# A greasy helix and a lysine-rich loop: designing a binder for a bacterial stress responsive protein

The target is a stress responsive protein from Bacteria, shown here as a sequence that may be only one domain of it. The binder is a minibinder, a small protein of 93 residues whose three helices all take part in the interface.

Target sequence: MKYILTIAVLSLLTIAAYAHTPTGEPPVKKMKSSSVQHIVLFKFKPETTAEKVKEIVAAFEALPSKISQIKGFKWGTNNSPENLNKGLTHAFILTFDNEKDRDAYLPHPAHKAFGGIVGPWLAEVTVVDFTDQAK

Starting binder sequence: SPSPYELNRMFGEAVEEFKNAFLRWYNSGTERGFREMLRAAEKTSRIAQAWLSKLQREAEPDDEEAQFKMRMLALFIRIAEAMIRFMKEALAA

A model of the two together, with the target as the first chain:
């Protein structure tokens, strides 16, 4: 009896290790599995006021409430001392569960409306998308 | 109904409980330990079944990670249910 049950238990524990993802927090699991990171870097035109930049940032921050596909949103201004940012001062990172959700975001009416808000003020934009690599 | 994150956490906790119940029975050989192991196996199988059912309803066909997880859960359930039947028959004898 112990021999047969030991084999069954070891098989179950091994299979469980393939099915179960050890996680402490929800955002880490989603990023670890197949999350897509959408990275947007802005350089504003010289005439763009700080007040206008704050308005644009607030409009971008509002998109997660309008577009259910956006599962994560963070941003900041460049503080790297290496001077390799090529004049791009603002970075935004949007997290999607998969490529299908990122693809749905791009034509979304709220995203298009945001494009109209920011577009007149951009000197440069760089976009990098990637799927999280499993560890 | 629980989210995929909650089901993943519940499954991990149940598997740990099952492993510990098995070790207690293996070391003691008592009927109480055997029944505790059986209860832990049943709980773990129920959670695996709920998780598989949710993935079957919600996972996209091209989500390779979800499809692999579904295959692993299906295999887990099949072995767990066979072991549970074996243990129940042993208790009835």
């Amino acid at each position: 009896m112990k021999y047969i049950l030991t084999i069954a238990v070891l098989s179950l524990l091994t299979i469980a290790a393939y099915a179960h993802t050890p996680t402490g927090e929800p955002p880490v699991k989603k990023m670890k599995s197949s999350s897509v990171q959408h990275i947007v870097l802005f350089k504003f035109k010289p005439e763009t006021t700080a007040e206008k930049v704050k308005e644009i940032v607030a409009a971008f921050e509002a998109l997660p409430s309008k577009i259910s596909q956006i599962k994560g949103f963070k941003w900041g201004t460049n503080n790297s001392p290496e001077n390799l940012n090529k004049g791009l001062t603002h970075a935004f990172i949007l997290t999607f569960d998969n490529e299908k959700d990122r693809d749905a975001y791009l034509p979304h009416p709220a995203h298009k409306a945001f494009g109209g808000i920011v577009g007149p003020w951009l000197a440069e934009v760089t976009v990098v998308d990637f799927t999280d690599q499993a560890k | 109904s629980p989210s995929p994150y909650e089901l993943n956490r519940m499954f991990g906790e149940a598997v740990e409980e099952f492993k510990n119940a098995f070790l207690r029975w293996y070391n003691s050989g008592t009927e109480r330990g055997f029944r505790e192991m059986l209860r832990a196996a049943e709980k773990t199988s129920r959670i695996a079944q709920a998780w598989l059912s949710k993935l079957q309803r919600e996972a996209e066909p091209d989500d390779e990670e979800a499809q692999f997880k579904m295959r692993m859960l299906a295999l887990f359930i099949r072995i767990a249910e066979a072991m549970i039947r074996f243990m129940k028959e042993a208790l009835a004898a």

The site poses two chemical problems side by side. One is a target helix lined with greasy residues, among them L5, V9, L12, I15 and A16, which offers little to hydrogen-bond with. The other is the loop after it, where H20 and T21 lead to E25, two prolines (P26 and P27), V28, and then K29, K30, M31 and K32. A binder has to be oily in one place and polar or charged a few residues away. No laboratory measurement enters here: the structures, the rankings and every effect on binding are computed predictions.

Each design below is compared with the parent, the best design so far. At first, the parent is the starting binder.

## Where helix 1 meets the target's loop

Problem: P4 sits at the start of the binder's helix 1 and makes only slight contact with the target's K29. The swap is P4→I, which puts a larger, greasier side chain there. Does more oil help next to prolines and lysines?

Solution: The design ranks about the same, so the parent stays as it is. I4 does find new partners, resting against the target's P27 and M31, while nearby Y5 loses its contact with E25. Greasy I4 suits P27 and M31, but the contacts don't show why this brings no predicted gain.

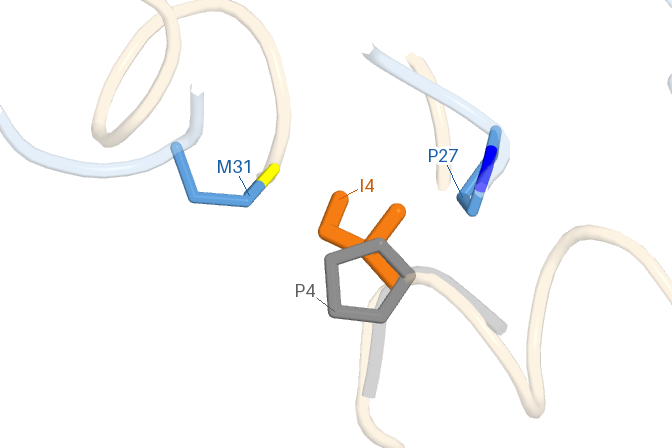
Close-up of P4→I, with the old binder laid onto the new pose: old side chain gray, new one orange, and the target's P27 and M31 blue. These views use one predicted model apiece and draw its polar contacts as dashes; some don't hold up in repeat predictions, and the text doesn't count them.

Problem: One turn along helix 1, N8 holds the target in two ways. Its backbone hydrogen-bonds to H20, and its side chain hydrogen-bonds to the backbone of T21. The swap is N8→K. Can a long, positively charged side chain take over from a short, neutral one?

Solution: No clear change is predicted, and the parent is kept. The backbone bond to H20 survives and K8 lies against H20, but the side chain's bond to T21 is gone. The whole pose also shifts, so the result can't be pinned on this one contact.

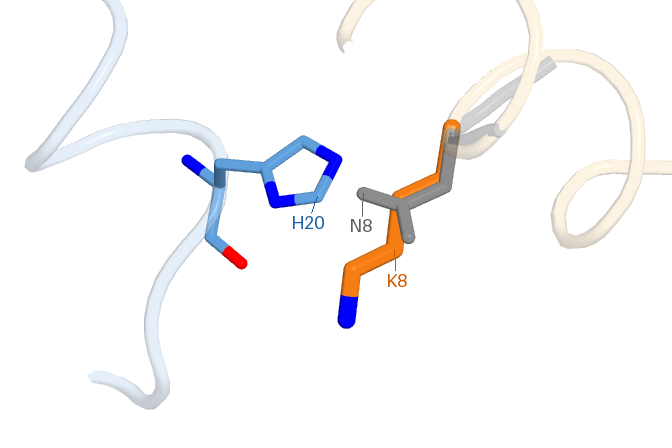
Close-up of N8→K, with the old binder laid onto the new pose and the target's H20 drawn.

## Helix 3, from the loop to the greasy helix

Problem: E65 lies near the start of the binder's helix 3 and has no steady contact with the target, although K29 is in the neighborhood. The swap is E65→Y. Is an aromatic ring with a hydroxyl worth more here than a negative charge?

Solution: This design is predicted to bind better than the parent and replaces it, so Y65 is carried forward. Y65 hydrogen-bonds to the target's T21 and lies against P27 and K29. A likely reason is that tyrosine is both greasy and polar, which suits a mixed patch like this one. Elsewhere, the binder's S3 and P4 now reach the target's K71, and E6 reaches S68.

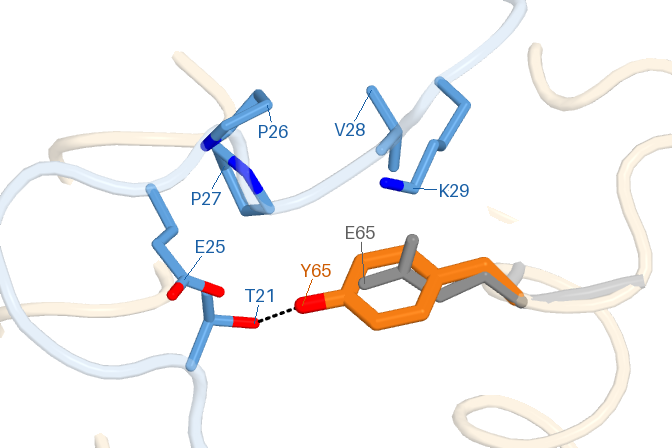
Close-up of E65→Y, with the old binder laid onto the new pose and the target's T21, E25, P26, P27, V28 and K29 drawn.

Problem: Two turns further along helix 3, M72 rests on the target's I15, Y18 and A19. The swap is M72→Y. Does a stiff ring do the work of a flexible, greasy chain?

Solution: It ranks level with the parent, which stays unchanged. Y72 touches the same three residues, so the patch seems to accept either side chain. S3 loses K71 and P4 loses P27, with no visible cost in the ranking.

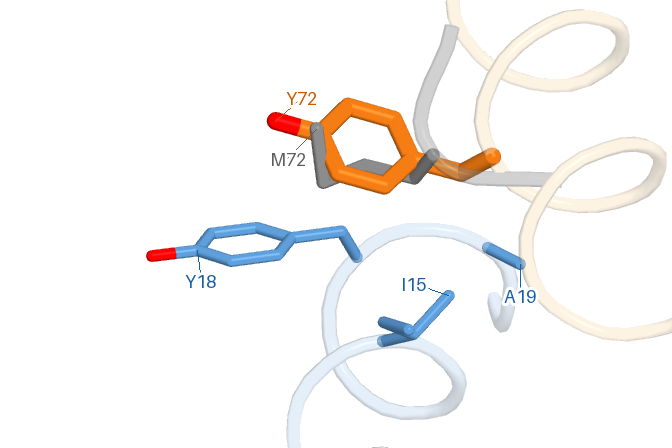
Close-up of M72→Y, with the target's I15, Y18 and A19 drawn.

Problem: Back at position 65, the parent's tyrosine bonds to T21 and covers P27 and K29. The swap is Y65→V, which is still greasy but smaller and without a hydroxyl. Is greasiness alone enough?

Solution: The prediction is worse binding, and Y65 stays. V65 keeps only a faint touch on P27 and loses both T21 and K29. Valine is probably too small, and it has no polar group to offer T21.

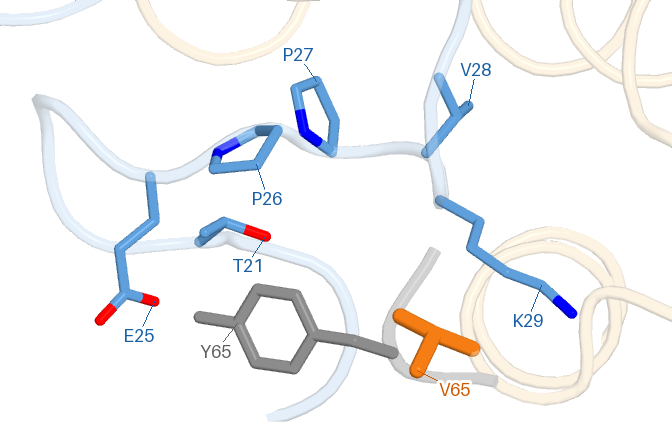
Close-up of Y65→V, with the target's T21, E25, P26, P27, V28 and K29 drawn.

Problem: Two swaps arrive together. D62→S removes a negative charge from the loop before helix 3, where D62 forms a salt bridge with the target's K30. L75→G removes a greasy side chain from helix 3, where L75 covers I15. What happens when both supports are trimmed?

Solution: The design ranks worse than the parent, so neither swap is kept. S62 has no steady partner, and G75 hardly meets I15. Serine has no charge to pair with lysine, and glycine has no side chain to cover isoleucine. Either loss could matter, and this design cannot separate them.

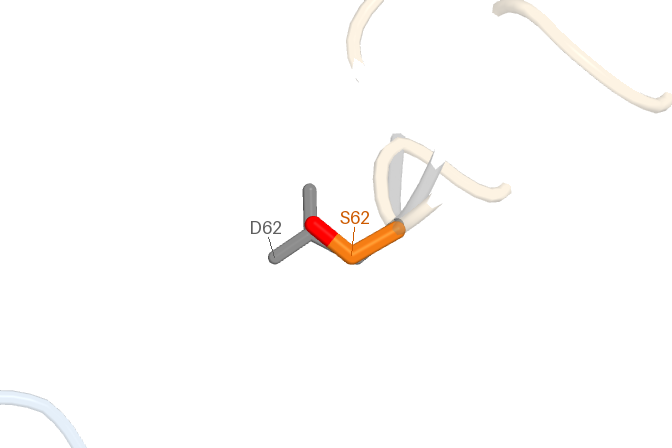
Close-up of D62→S, with the old binder laid onto the new pose; no target residue is close enough to be drawn.

## The tail ahead of helix 1

Problem: S3 belongs to the loop that leads into helix 1, and in the parent it rests against the target's K71. The swap is S3→K. What does a long, positive side chain do beside another lysine?

Solution: Weaker binding is predicted, and S3 is retained. K3 has no steady contact with the target, P4 loses both P27 and K71, and E6 loses S68. Two positive charges repel, which may contribute.

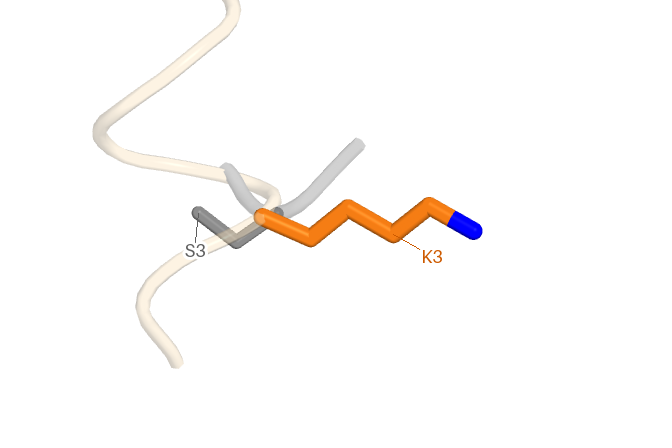
Close-up of S3→K, with the old binder laid onto the new pose; no target residue is close enough to be drawn.

Problem: The same position can be tested without adding charge. The swap is S3→A, which keeps the side chain small but takes away its hydroxyl. Is small size what counts?

Solution: This one also ranks worse than the parent, and S3 stays again. A3 loses K71, and P4 and E6 lose the same partners as before. Since alanine carries no charge, repulsion cannot be the whole story. What the two designs share is the loss of the tail's contacts.

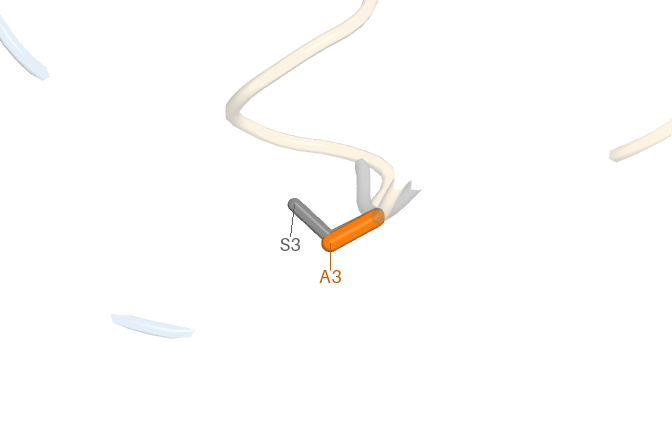
Close-up of S3→A, with the old binder laid onto the new pose; no target residue is close enough to be drawn.

## The end of helix 2 beside the lysines

Problem: E58, at the end of the binder's helix 2, lies against the target's M31, and its backbone hydrogen-bonds with the backbone of K32. Two swaps come together: E58→L makes this position greasy, and Y65→E returns position 65 to the residue it has in the starting binder. Is it better to meet M31 with oil and K29 with charge?

Solution: Better binding is predicted, and this design becomes the parent with both L58 and E65. L58 keeps E58's contacts, and leucine plausibly suits greasy M31 better than a charged side chain does. E65 gives up T21 and P27 but forms a salt bridge with K29. The backbone of Q56 also gains a hydrogen bond to K32, while S3 and P4 lose K71. The pair isn't split here. Still, the new parent differs from the starting binder only at position 58, which points toward L58.

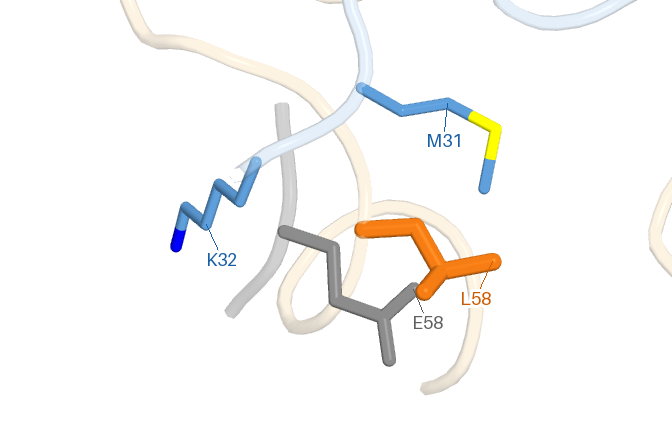
Close-up of E58→L, with the target's M31 and K32 drawn.

## Two tyrosines on helix 1

Problem: Y5 covers the target's P26 and P27 near the start of helix 1, and Y26 meets K2 at the helix's far end. The swaps are Y5→F and Y26→F, which keep each ring and remove each hydroxyl. Do the hydroxyls matter?

Solution: The pair is predicted to bind worse, so both tyrosines remain. Yet the listed contacts at both positions are unchanged, including the hydrogen bond from residue 26 to K2, which comes from the backbone. Only F11's contact with A19 disappears. The lost hydroxyls may count, but the contacts don't explain how, or which one matters.

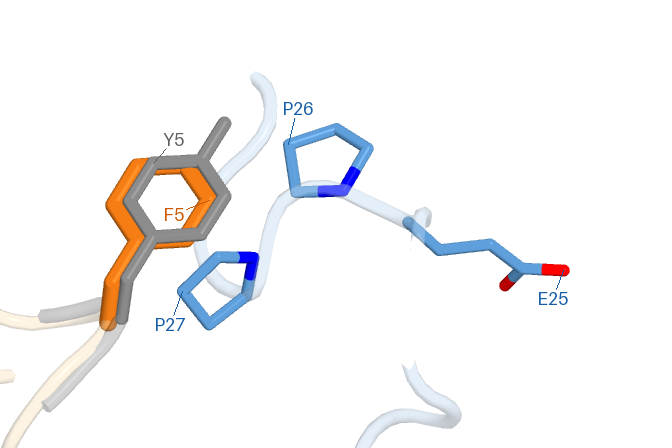
Close-up of Y5→F, with the target's E25, P26 and P27 drawn.

## Polar swaps at the helix and the loop

Problem: A80 is a small residue on helix 3, set against the target's L12. The swap is A80→S, which adds a single hydroxyl. Does a greasy surface mind so small a polar group?

Solution: Hardly, it seems: the design ranks about the same, and the parent keeps A80. S80 still meets L12, perhaps because serine is nearly as small as alanine. F11 loses A19 here too.

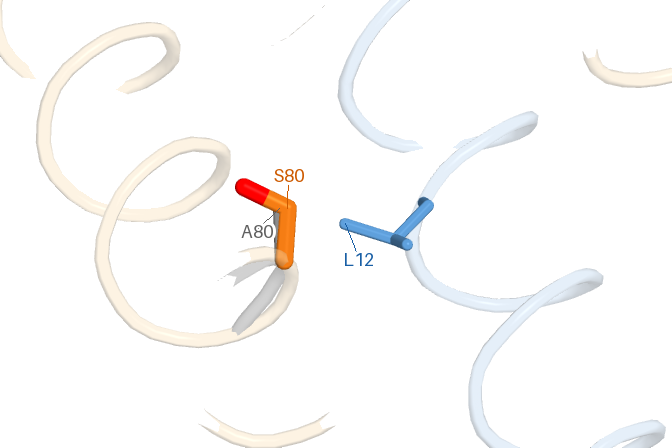
Close-up of A80→S, with the target's L12 drawn.

Problem: Next come N8→D on helix 1, which adds a negative charge beside H20 and T21, and L58→E on helix 2, which restores the starting residue beside M31. Can new polar contacts at one end pay for lost grease at the other?

Solution: Together they rank worse, and the parent keeps N8 and L58. D8 holds on well, with hydrogen bonds to H20 and T21, though it loses P27. E58 has no steady partner, and Q56 loses its bond to K32. The losses around position 58 are the likelier cause, but the two swaps are not tested apart.

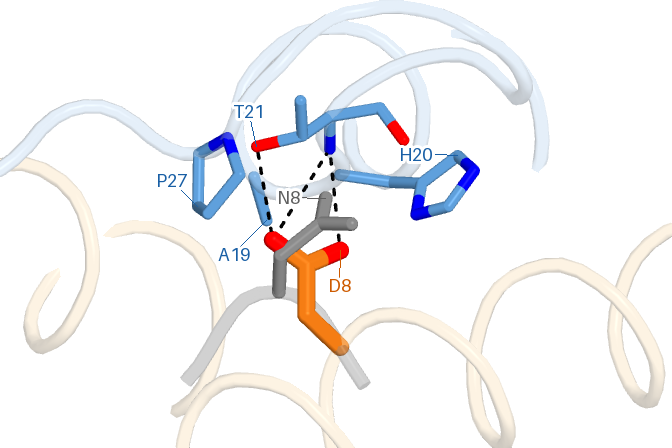
Close-up of N8→D, with the target's A19, H20, T21 and P27 drawn.

## Position 83 against the greasy helix

Problem: M83, on helix 3, reaches the target's L5, A8 and L12. The swap is M83→W, the largest side chain available. Does more greasy surface mean a better grip?

Solution: Not by this prediction, which ranks the design worse and leaves M83 in place. W83 keeps L5 and A8 but trades L12 for V9. Nearby, F34 loses M1 and M87 loses L5. The bulk of tryptophan may be disturbing its neighbors.

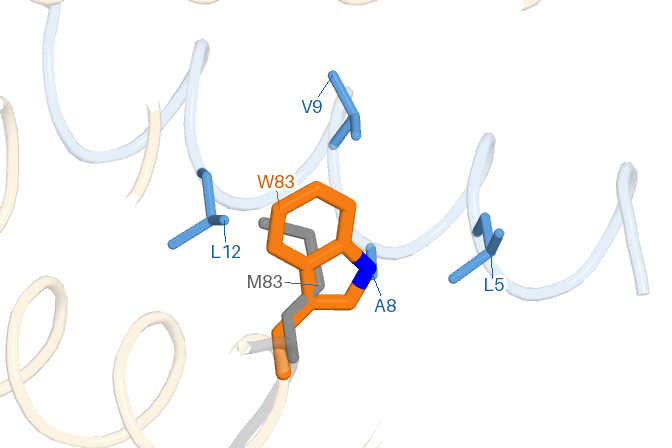
Close-up of M83→W, with the target's L5, A8, V9 and L12 drawn.

Problem: The opposite move is a smaller greasy residue, M83→L. It comes with K19→S on helix 1, where K19 lies against the target's L13. Does trimming both positions cost anything?

Solution: The design is predicted to bind worse, so K19 and M83 stay. S19 still meets L13, but L83 makes only light contact with L5, A8, V9 and L12. M87 loses L5, and E65 loses its packing against K29. Leucine's shorter side chain may reach less well than methionine's, though K19→S could share the blame.

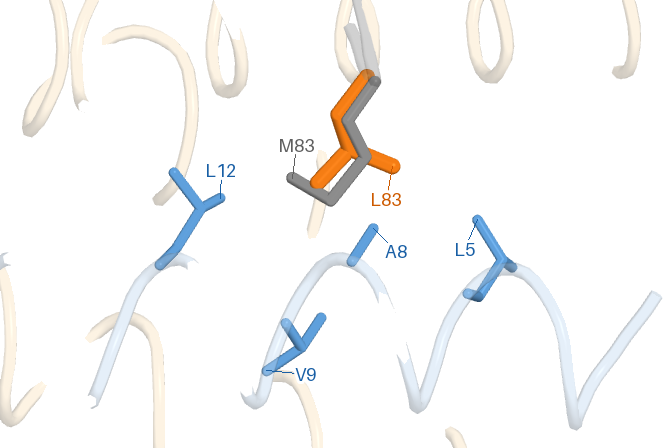
Close-up of M83→L, with the target's L5, A8, V9 and L12 drawn.

## The aromatic residue facing P27

Problem: W51, on helix 2, covers the target's P27. The swap is W51→Y, a smaller ring that carries a hydroxyl. Does P27 need the larger surface?

Solution: Apparently not, since this design ranks better and becomes the parent, carrying Y51 forward. Y51 still covers P27, and now P4 joins it there while A59 meets V28. The salt bridge between D62 and K30 is lost. A smaller ring may leave its neighbors more room to settle against the loop.

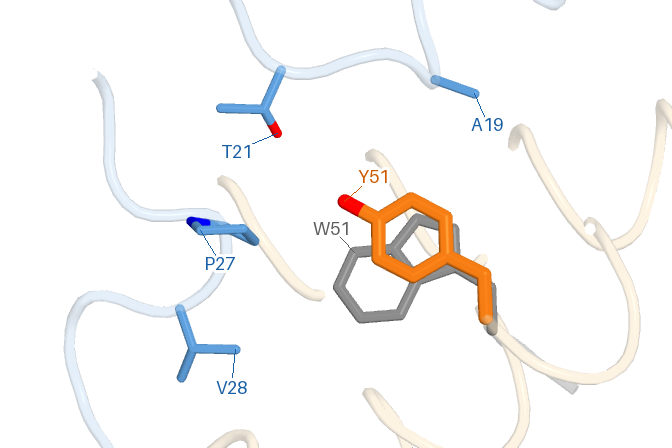
Close-up of W51→Y, with the target's A19, T21, P27 and V28 drawn.

Problem: In this parent, D62 only grazes the target's K30. The swap is D62→E, which keeps the negative charge on a slightly longer side chain. Can the extra length win K30 back?

Solution: It doesn't: the design ranks worse, and D62 remains. E62 has no steady contact, and nearby Y51 loses P27, A59 loses V28 and D63 loses K30. With the charge unchanged, the added length is the plain difference, and it may upset this crowded stretch.

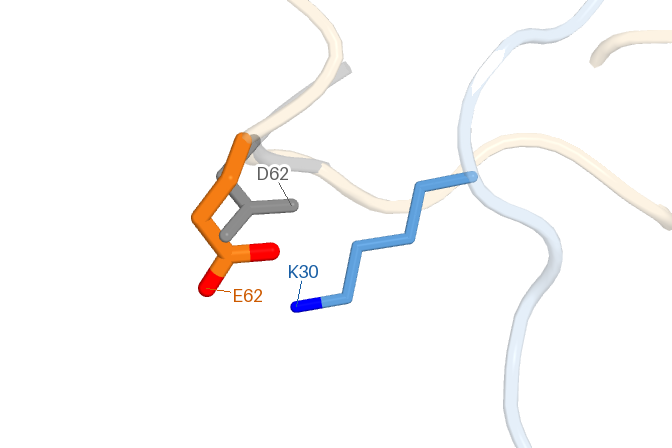
Close-up of D62→E, with the target's K30 drawn.

Problem: Two aromatic residues change at once. F11→A strips the ring that lies against A16, A19 and H20, and Y51→N replaces the ring over P27 with a small polar group. How much rests on these rings?

Solution: Enough that worse binding is predicted without them, and the parent keeps both. Neither A11 nor N51 has a steady contact, and A59 loses V28. D62 regains its salt bridge with K30 and F86 gains M1, without rescuing the ranking. Lost aromatic surface is the likely reason, though the share of each ring is unknown.

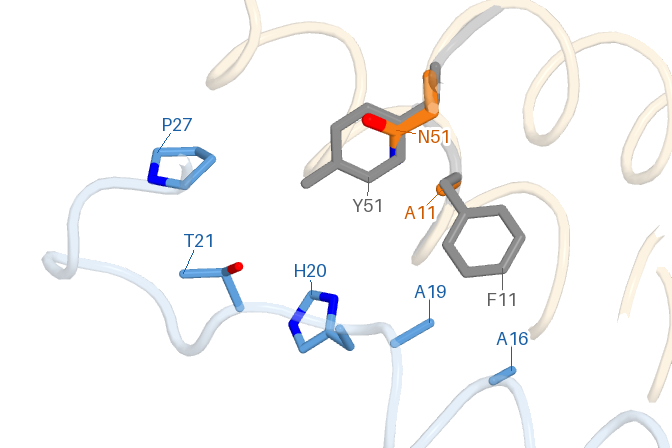
Close-up of F11→A and Y51→N, with the target's A16, A19, H20, T21 and P27 drawn.

## A charge in the greasy stretch of helix 3

Problem: L73 sits on helix 3 against the target's A19, close to the binder's M72 and F76. The swap is L73→D. What happens when a negative charge takes a greasy residue's place?

Solution: The design ranks far worse, and the parent keeps L73. The model no longer settles on a pose it can trust, so there are no new contacts to read. A likely reason is that a charged side chain is costly to bury among greasy ones.

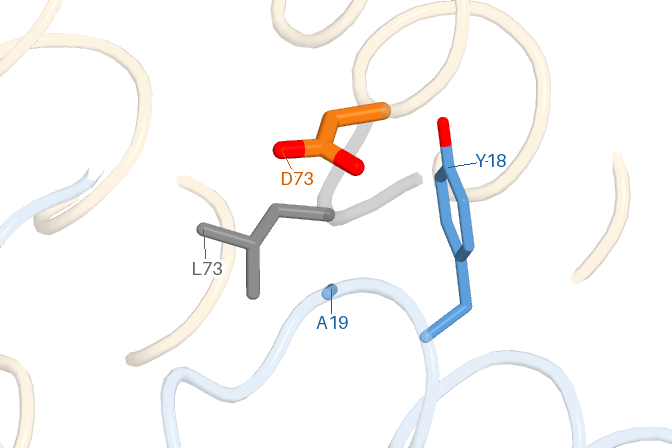
Close-up of L73→D, with the target's Y18 and A19 drawn.

## The best design and what this target wants

The best design overall is the parent that carries Y51 and L58, and it ranks far better than the starting binder. Those are its only two differences from the start, because position 65 is glutamate again.

Final binder sequence: SPSPYELNRMFGEAVEEFKNAFLRWYNSGTERGFREMLRAAEKTSRIAQAYLSKLQRLAEPDDEEAQFKMRMLALFIRIAEAMIRFMKEALAA

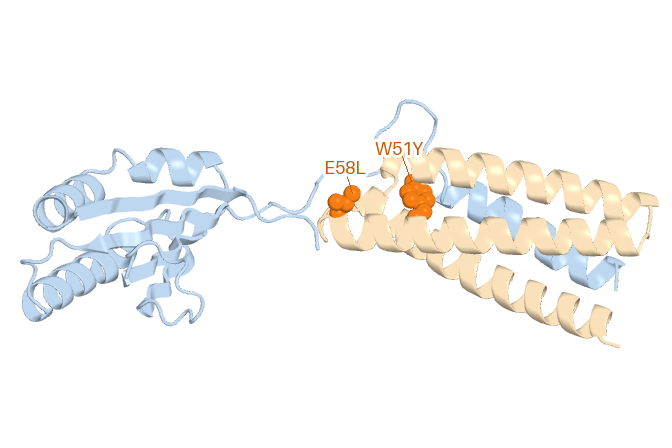
The whole final complex, with the target pale blue, the binder pale orange and the side chains that differ from the start shown as orange spheres.

Along the target's greasy helix, the predictions favor a greasy binder surface. F11, V15, F18, F22 and W25 supply it from helix 1, and M72, L73, F76, I79 and M83 from helix 3, though many of these are never varied. L73 should not become aspartate. Methionine outranks tryptophan at position 83, and probably leucine too, though that swap came with another. There is some tolerance: tyrosine does as well as methionine at 72, and serine as well as alanine at 80.

The loop asks for a mixture. Position 51 favors a tyrosine over P27, and position 58 appears to favor leucine beside M31. Position 65 takes either tyrosine, which reaches T21, or glutamate, which pairs with K29, but not valine. Aspartate is the safer choice at 62, even though its salt bridge with K30 comes and goes without tracking the ranking. Y5 and Y26 are best left as tyrosines, with the reason still open.

At the binder's tail, S3 ranks above lysine and alanine in the one parent where they are tried, yet its contact with K71 is absent from the best design, so that contact is not essential. Above all, the predictions advise against burying charge in the greasy stretch, and against assuming that a bigger side chain or an extra contact means better binding.